A methionine lies amid a helical patch of our target, a bacterial glutathione S-transferase domain protein. Its flexible, sulfur-bearing side chain shares the site with leucines and alanines, along with polar residues that include a lysine, a glutamine and an arginine. We approach this surface with an 84-residue minibinder.

Target sequence: MKLHWSPKSPFVRKVMVCAHELDIAGQLTLVRSVAAMLKPNPQLMADNPLSKIPTLMLDDGRTLFDSVVICEYLDHLAGGSLFPREGDARWRALRWHALGNGLLDVLILWRNEREREVPLGALQDAFALKTKASLMLLEQEVEMLAKAPLSIGHVAIGCALGYTDYRFASLEWRSRAPQLTHWFAELSKRPSFVATEVAEG

Starting binder sequence: SWTRSLARRLADFLKNVFYDEDDSRIRAAVEALSELASGESDAESTAARLRELIRALGSGDDLSLTARFARAMLEKYLRRIEGR

Folding the sequences together gives this model.
Amino acid sequence: MKLHWSPKSPFVRKVMVCAHELDIAGQLTLVRSVAAMLKPNPQLMADNPLSKIPTLMLDDGRTLFDSVVICEYLDHLAGGSLFPREGDARWRALRWHALGNGLLDVLILWRNEREREVPLGALQDAFALKTKASLMLLEQEVEMLAKAPLSIGHVAIGCALGYTDYRFASLEWRSRAPQLTHWFAELSKRPSFVATEVAEG
Amino acid sequence: SWTRSLARRLADFLKNVFYDEDDSRIRAAVEALSELASGESDAESTAARLRELIRALGSGDDLSLTARFARAMLEKYLRRIEGR
């Protein structure tokens, strides 16, 4: 299987963390692909018209996207449990995934707005508010996260916090979220998170 | 009690989300919820204070995103403790 990949993308990182947790990372051939909001990539678009990474190319010619679909496919392929199959555990994992993944969406949009020649202050204020509210909700729910088995929700939140550190260190979020800080420090020790740390390149 | 636990969580939420804001109405709401959470006030007096603050956050020319969000969070709290 081939994966359109980047060392900087938090959505790609989410797929790679899942692949490491499932012990199937060796089944992925990584194809370095540039995905920029303003610069569609025709080679990537041949496999995904949205010009987004990650995009998974199966050996039979099928393609899968976006990152959550790829993660669920890999979990199924490996007989894993990152996606609980039923009950409140499933809805909780998916909701935590939506929160982590939604926060990543906000942070990506915010980074792109910040890099515009003339950033719109109202957009940046809205992104900052959504980020702060999301982090505080996570702080208030982290006791439940710590008790639950590792899921796609934990992976998505870990990737969101790692991206926050990478691009938004100035938020200094840890002082307002001490329990989340501890939880993230423990999560970050996992081999899957160590192997996938965000890198320039 | 669950109402005091919820008041603590809401007070912490408002304090830590709006820490950059210089809004006396939000600070007063944090104080009221914190006093309830610590047992320094009762639920009825706290609800009355919060209703006044909700009105203050929705009146005048201050239609900021911050004020509207803080007001919505306080309204949600009151509905929950009143069983609505």
């Amino acid at each position: 299987m081939k994966l359109h990949w980047s060392p900087k993308s938090p959505f790609v990182r989410k797929v790679m963390v899942c692949a490491h947790e499932l012990d199937i990372a060796g089944q992925l051939t990584l194809v370095r692909s540039v995905a920029a909001m303003l610069k569609p990539n025709p080679q990537l678009m041949a496999d995904n018209p949205l010009s987004k990474i990650p995009t998974l190319m199966l050996d039979d010619g099928r393609t899968l996207f976006d990152s959550v679909v790829i993660c669920e496919y890999l979990d199924h392929l490996a007989g894993g449990s990152l996606f609980p199959r039923e009950g409140d555990a499933r809805w909780r994992a998916l909701r935590w995934h939506a929160l982590g993944n939604g926060l990543l969406d906000v942070l990506i949009l915010w980074r792109n707005e910040r890099e515009r020649e003339v950033p719109l202050g109202a957009l940046q204020d809205a992104f900052a508010l959504k980020t702060k509210a999301s982090l505080m909700l996570l702080e208030q729910e982290v006791e439940m996260l710590a008790k639950a088995p590792l899921s796609i929700g934990h992976v998505a939140i870990g990737c969101a916090l790692g991206y926050t550190d990478y691009r938004f260190a100035s938020l200094e979020w840890r002082s307002r979220a001490p329990q989340l800080t501890h939880w993230f420090a423990e999560l970050s020790k996992r081999p899957s998170f160590v192997a996938t740390e965000v890198a320039e390149g | 009690s669950w109402t005091r636990s919820l008041a603590r969580r809401l007070a912490d939420f408002l304090k830590n989300v709006f820490y950059d804001e210089d809004d006396s109405r939000i600070r007063a709401a944090v104080e009221a919820l914190s006093e309830l959470a610590s047992g320094e006030s009762d639920a009825e007096s706290t609800a009355a204070r919060l209703r006044e603050l909700i009105r203050a956050l929705g009146s005048g020319d201050d239609l900021s995103l911050t004020a509207r969000f803080a007001r919505a969070m306080l309204e949600k709290y009151l509905r929950r403790i009143e069983g609505r």

All structures and binding effects here are computed rather than measured, so any of them could be mistaken.

At the start, the binder's first helix lays Phe13 against the target's Ala133 and Met136, Asn16 against Met136 and Arg176, Val17 against Lys132 and Met136, and Phe18 against Leu129. Backbone hydrogen bonds link binder Arg9 with target Gln140 and binder Val17 with target Lys132. In the following loop, Tyr19 touches the target's Lys132 and Arg176, and Asp20 forms a salt bridge with Lys132. From the fourth helix, Leu65 and Phe69 meet target Leu129, and Phe69 also reaches Ala133.

Each mutant is made from the best design so far and compared with it. Substitutions always refer to the binder.

## Mutant 1: V17A

Our model estimates that V17A diminishes binding. Val17 rests against the target's Lys132 and Met136, where its branched hydrocarbon can cover the nonpolar stretches of both side chains. Alanine leaves only a methyl group, probably too little for that job, although the mutant cannot be placed reliably enough to see what is lost. We keep valine.

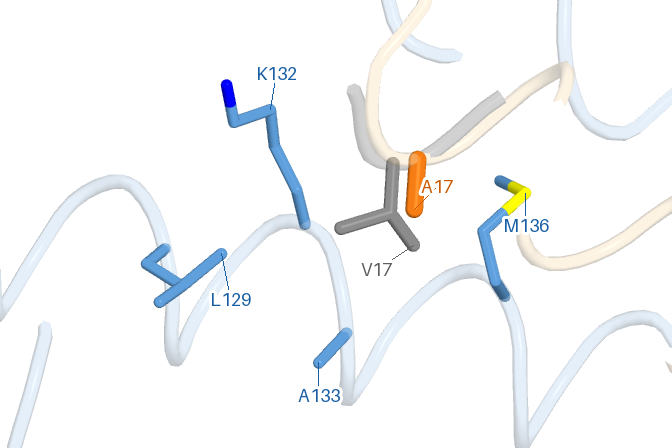
V17A near target Leu129, Lys132, Ala133 and Met136, with the old side chain gray, the new one orange and the target's residues blue. In every panel, a dashed line is a polar contact in that particular model; some don't hold up in repeat predictions, and the text doesn't count them.

## Mutant 2: F13W

The F13W mutant is predicted to associate with the target about as readily as the starting design. Tryptophan keeps phenylalanine's contacts with target Ala133 and Met136 and extends to Gln140, while binder Val17 loses its backbone hydrogen bond to Lys132. The gain and loss may cancel. A larger ring evidently fits in the model, but brings no clear benefit and is not adopted.

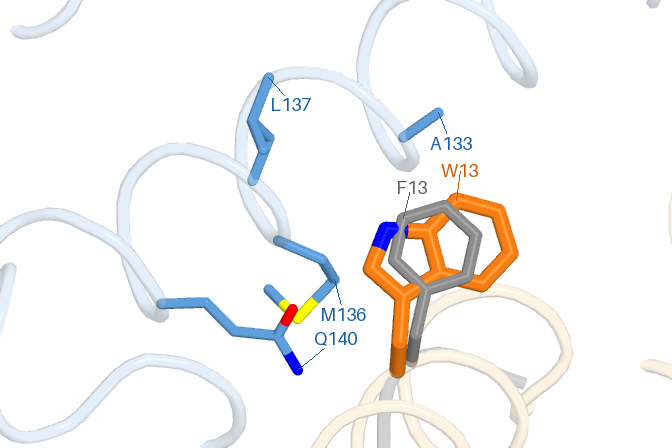
F13W beside target Ala133, Met136, Leu137 and Gln140.

## Mutant 3: F13Y

F13Y renders the binder more potent at binding the target, according to the prediction. Tyrosine still covers target Ala133 and Met136, adds Leu137 and Gln140, and forms a hydrogen bond to the backbone of Ala133.

Val17 loses its bond to Lys132, just as it does with tryptophan, so the comparison is instructive. Both residues reach Gln140, but only tyrosine gains Leu137 and the backbone bond. We can infer that a ring tipped with a hydroxyl suits this spot better than extra bulk does. This mutant becomes the best design so far.

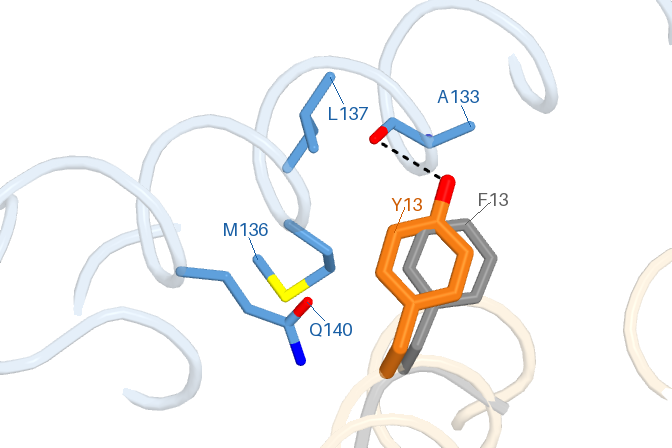
F13Y beside target Ala133, Met136, Leu137 and Gln140.

## Mutant 4: L65F

Our model estimates that L65F greatly weakens binding. Leu65, on the fourth helix, makes a leucine-to-leucine contact with target Leu129. With phenylalanine, no dependable arrangement of the complex emerges. Both residues are hydrophobic, so shape is the likelier problem: a broad, rigid ring may not fit where leucine does. Leu65 stays.

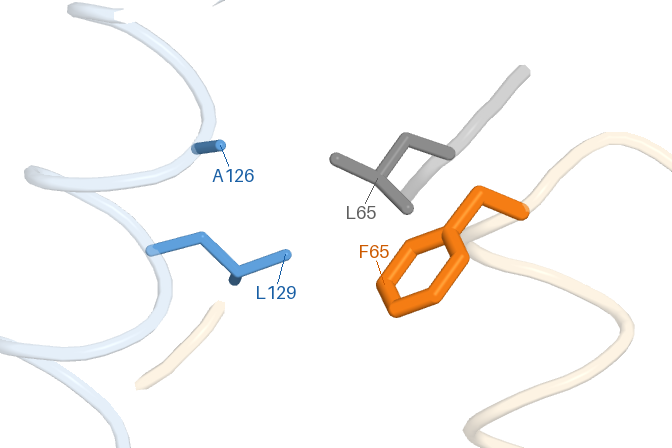
L65F with target Ala126 and Leu129.

## Mutant 5: F69L

The F69L mutant is expected to associate less readily than the best design so far. Phe69 spans the target's Leu129 and Ala133, and alanine's small side chain leaves room for a ring to lie close to the helix. Leucine may be too short to cover that stretch, but the mutant's placement is too uncertain to check. We retain phenylalanine.

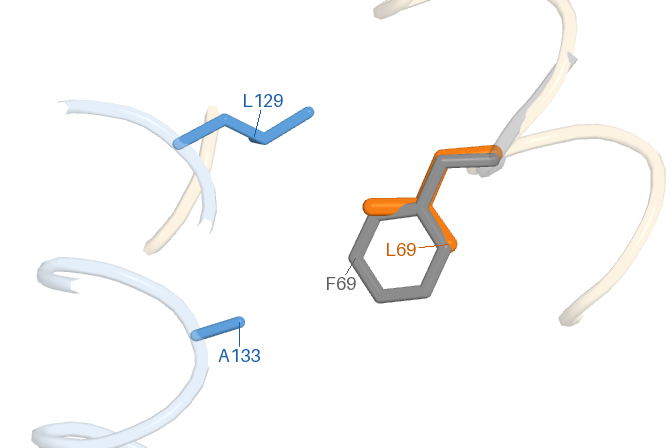
F69L with target Leu129 and Ala133.

## Mutant 6: N16G

N16G makes the binder more potent in the prediction. Asn16, in the first helix, presses against target Met136 and Arg176, whereas glycine only grazes them. Less contact thus accompanies a better result, even though glycine usually destabilizes a helix. One possibility is that asparagine crowds these long side chains and its removal lets the surfaces settle together. We carry N16G forward alongside F13Y.

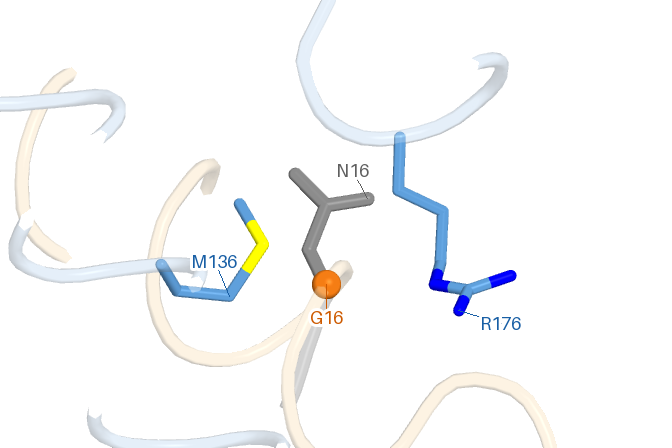
N16G opposite target Met136 and Arg176.

## Mutant 7: F69H

Our model estimates that F69H reduces binding. Histidine keeps the contact with target Leu129 but loses Ala133. The effect spreads to the first helix, where binder Tyr13 gives up its hydrogen bond to Ala133 and its contacts with Leu137 and Gln140. A smaller, more polar ring seems a poor match for this nonpolar patch, and Phe69 may also help hold Tyr13 in position. The substitution is dropped.

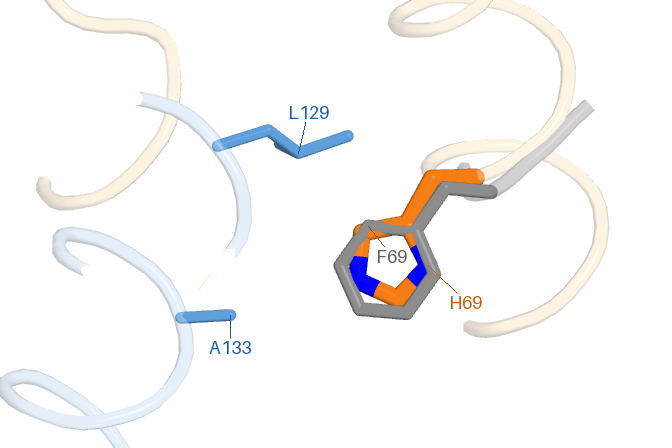
F69H with target Leu129 and Ala133.

## Mutant 8: F69V

The F69V mutant is predicted to associate far less readily than the best design so far, and the model finds no trustworthy way to seat it on the target. Valine is hydrophobic but short, and branches close to the backbone. It probably cannot cover target Leu129 and Ala133 as the phenyl ring does, so Phe69 remains.

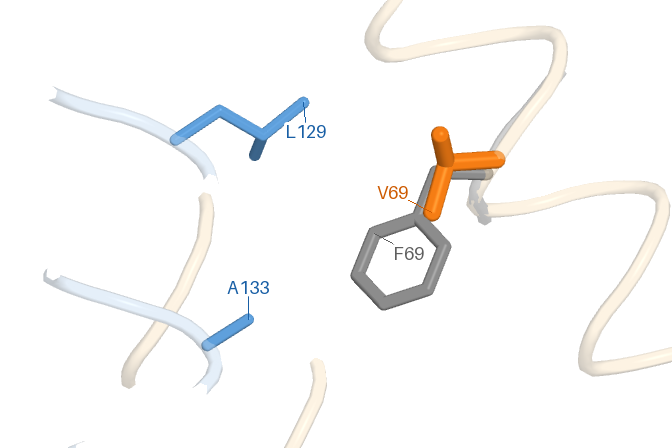
F69V with target Leu129 and Ala133.

## Mutant 9: T66N

T66N is computed to render the binder more potent. Thr66, on the fourth helix, has no consistent contact with the target, and asparagine merely brushes Leu129. The clearer change is next door, where binder Leu65 now reaches target Ala126 as well as Leu129. The benefit may therefore be indirect, perhaps a small adjustment in how the helix sits. The best design so far is now F13Y/N16G/T66N.

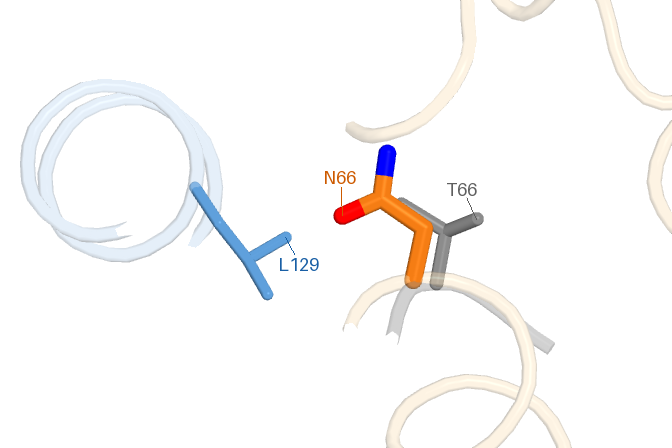
T66N near target Leu129.

## Mutant 10: G16V

Our model estimates that G16V sharply diminishes binding. Glycine lies just within reach of target Met136 and Arg176, and placing valine there leaves the complex without a reliable structure. If space is tight, as the N16G result suggests, a side chain that branches right beside the backbone would be especially hard to accommodate. We keep Gly16.

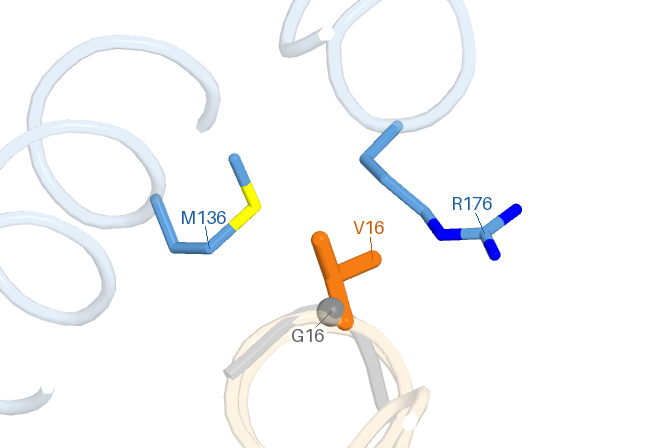
G16V opposite target Met136 and Arg176.

## Mutant 11: F69L in a new background

With N16G and T66N now present, the F69L mutant is predicted to associate much less readily than the best design so far. This time we can inspect the contacts. Leucine touches target Leu129 but misses Ala133. Binder Tyr13 loses its hydrogen bond to Ala133 and its contact with Leu137, and binder Leu65 loses Ala126. Gains made by earlier substitutions thus appear to depend on Phe69, which we keep.

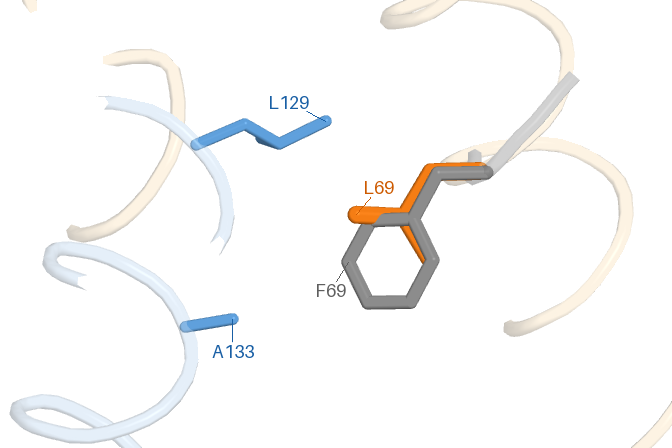
F69L in the F13Y/N16G/T66N background, with target Leu129 and Ala133.

## Mutant 12: Y19K

Y19K leaves the binder less potent in the prediction. Tyr19, in the loop, lies against target Lys132 and Arg176. Lysine keeps the Arg176 contact and forms a hydrogen bond to target Ser175, but lets go of Lys132. Binder Asp20 switches its salt bridge from Lys132 to Arg176, and binder Gly16 gains a backbone hydrogen bond to Arg176.

New polar bonds do not guarantee a gain. An aromatic ring can lie favorably against positively charged side chains, whereas lysine adds a like charge, and that may outweigh the new bonds. Tyr19 stays.

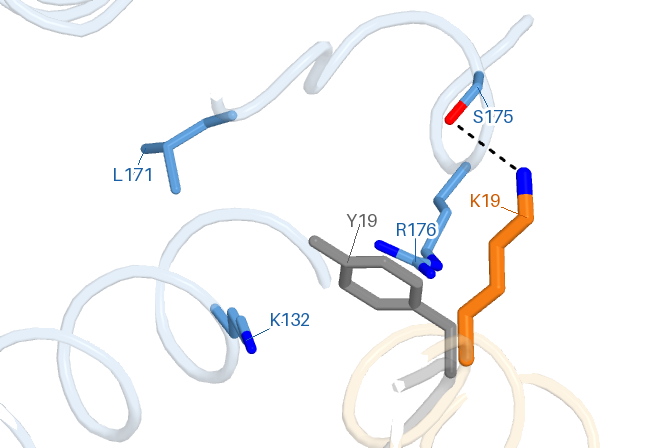
Y19K among target Lys132, Leu171, Ser175 and Arg176.

## Mutant 13: N66Y

Our model estimates that N66Y lowers binding. Tyrosine makes fuller contact with target Leu129 than asparagine does, but binder Tyr19 loses its contact with Lys132. The large ring may nudge the binder enough to disturb the loop, so that extra contact in one place costs a useful one elsewhere. We retain Asn66.

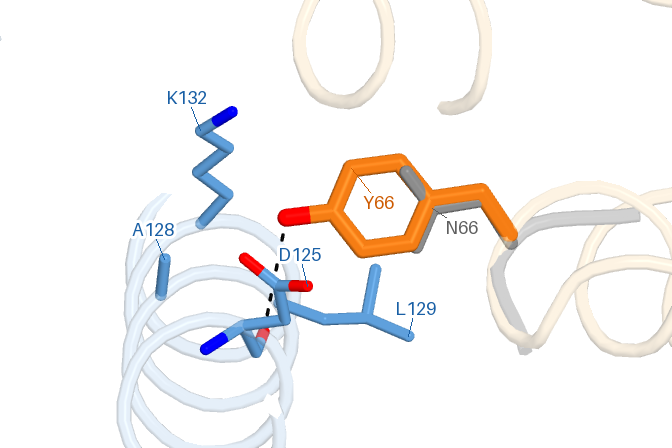
N66Y near target Asp125, Ala128, Leu129 and Lys132.

## Mutant 14: D20W

The D20W mutant is expected to associate far less readily than the best design so far. Aspartate's negative charge pairs with target Lys132, while the neutral, bulky tryptophan only skims target Glu172. Binder Tyr19 also comes away from Lys132. The salt bridge probably both attracts the target and steadies the loop, and a large hydrophobic group replaces neither role. Asp20 is kept.

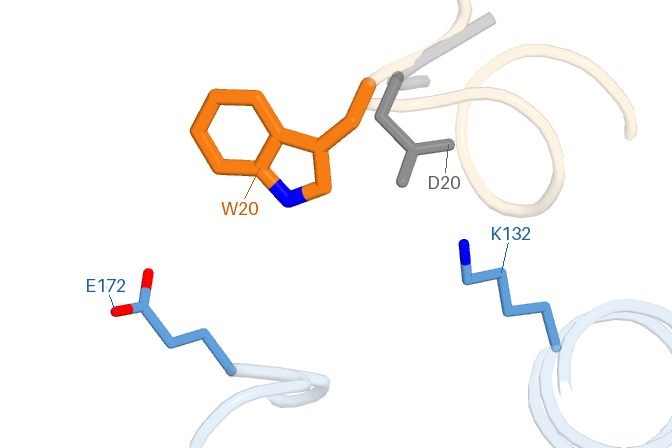
D20W with target Lys132 and Glu172.

## Mutant 15: G16A

G16A renders the binder less potent, as modelled. Alanine restores closer contact with target Met136 and Arg176, but binder Tyr19 again loses Lys132. Alanine normally suits a helix better than glycine, so the result suggests that even a methyl group is intrusive here. That reading also fits asparagine and valine, and we stay with glycine.

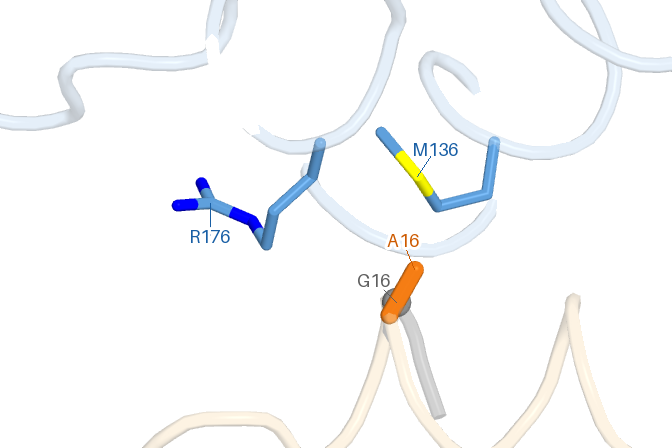
G16A opposite target Met136 and Arg176.

## Mutant 16: Y13A

Our model estimates that Y13A severely diminishes binding. Alanine loses the hydrogen bond and the contacts with target Ala133 and Leu137, and makes only glancing contact with Met136 and Gln140. Binder Val17 now touches Ala133, but this apparently cannot make up for the missing ring. The result supports Tyr13 as an anchor of the interface, and it stays.

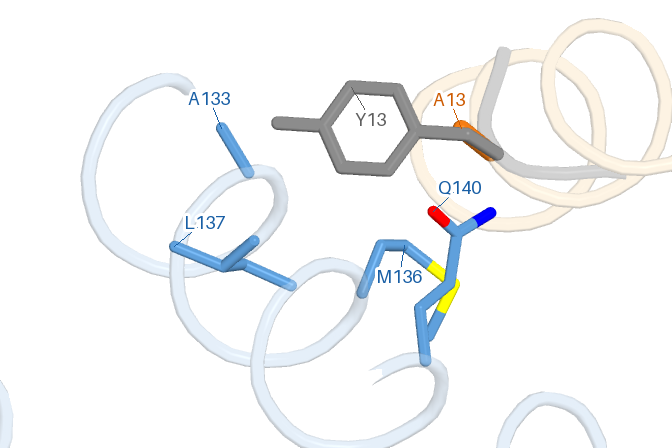
Y13A beside target Ala133, Met136, Leu137 and Gln140.

## Mutant 17: F69M

The F69M mutant is predicted to associate less readily than the best design so far. Methionine meets target Leu129 but, like histidine and leucine, misses Ala133. Binder Phe18 regains a contact with Leu129 that it had in the starting design, while binder Leu65 loses Ala126. A flexible hydrophobic chain seems unable to stand in for the flat ring, so we keep Phe69.

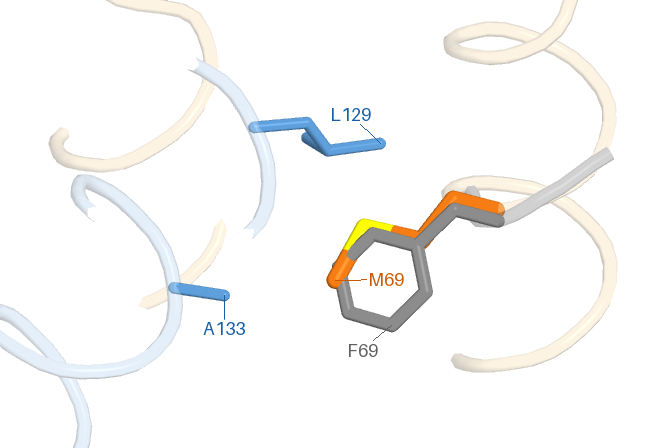
F69M with target Leu129 and Ala133.

## What this target wants from a binder

The best design overall is F13Y/N16G/T66N. It is predicted to bind far better than the starting design, and its interface is modelled with confidence.

Final binder sequence: SWTRSLARRLADYLKGVFYDEDDSRIRAAVEALSELASGESDAESTAARLRELIRALGSGDDLSLNARFARAMLEKYLRRIEGR

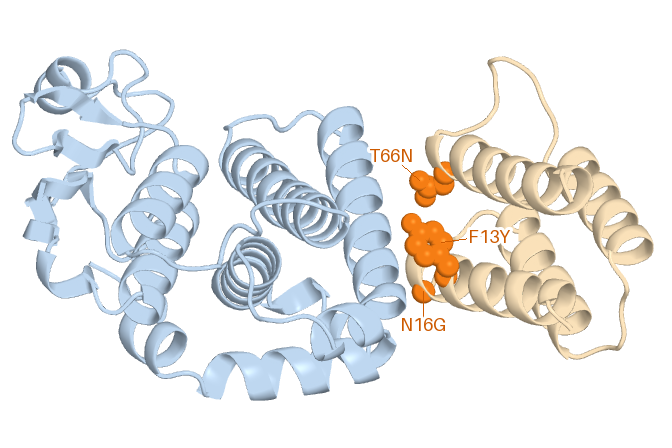
The whole final complex, with the target pale blue, the binder pale orange and the side chains that differ from the start shown as orange spheres.

The predictions favor aromatic rings at binder positions 13 and 69, on the patch around target Ala133. Position 13 does best with tyrosine, which covers Ala133, Met136, Leu137 and Gln140 and bonds to the target's backbone. Position 69 prefers phenylalanine, spanning Leu129 and Ala133, to every replacement tried. Medium-sized aliphatic residues complete the nonpolar surface, with Val17 against target Lys132 and Met136, and Leu65 against Ala126 and Leu129.

In the loop, the predictions favor an aromatic Tyr19 against the target's Lys132 and Arg176, and an acidic Asp20 paired with Lys132. Binder Arg9 retains its backbone hydrogen bond to Gln140, though no mutant tests its importance. Positions 16 and 66 do best with residues that make little direct contact, glycine and asparagine respectively.

The computed results argue against shrinking the side chains at 13, 17 or 69, adding a side chain at 16, placing large rings at 65 or 66, introducing a positive charge at 19, or trading the negative charge at 20 for bulk. On this target, added contact is a poor guide when it comes at the expense of the loop's hold on Lys132.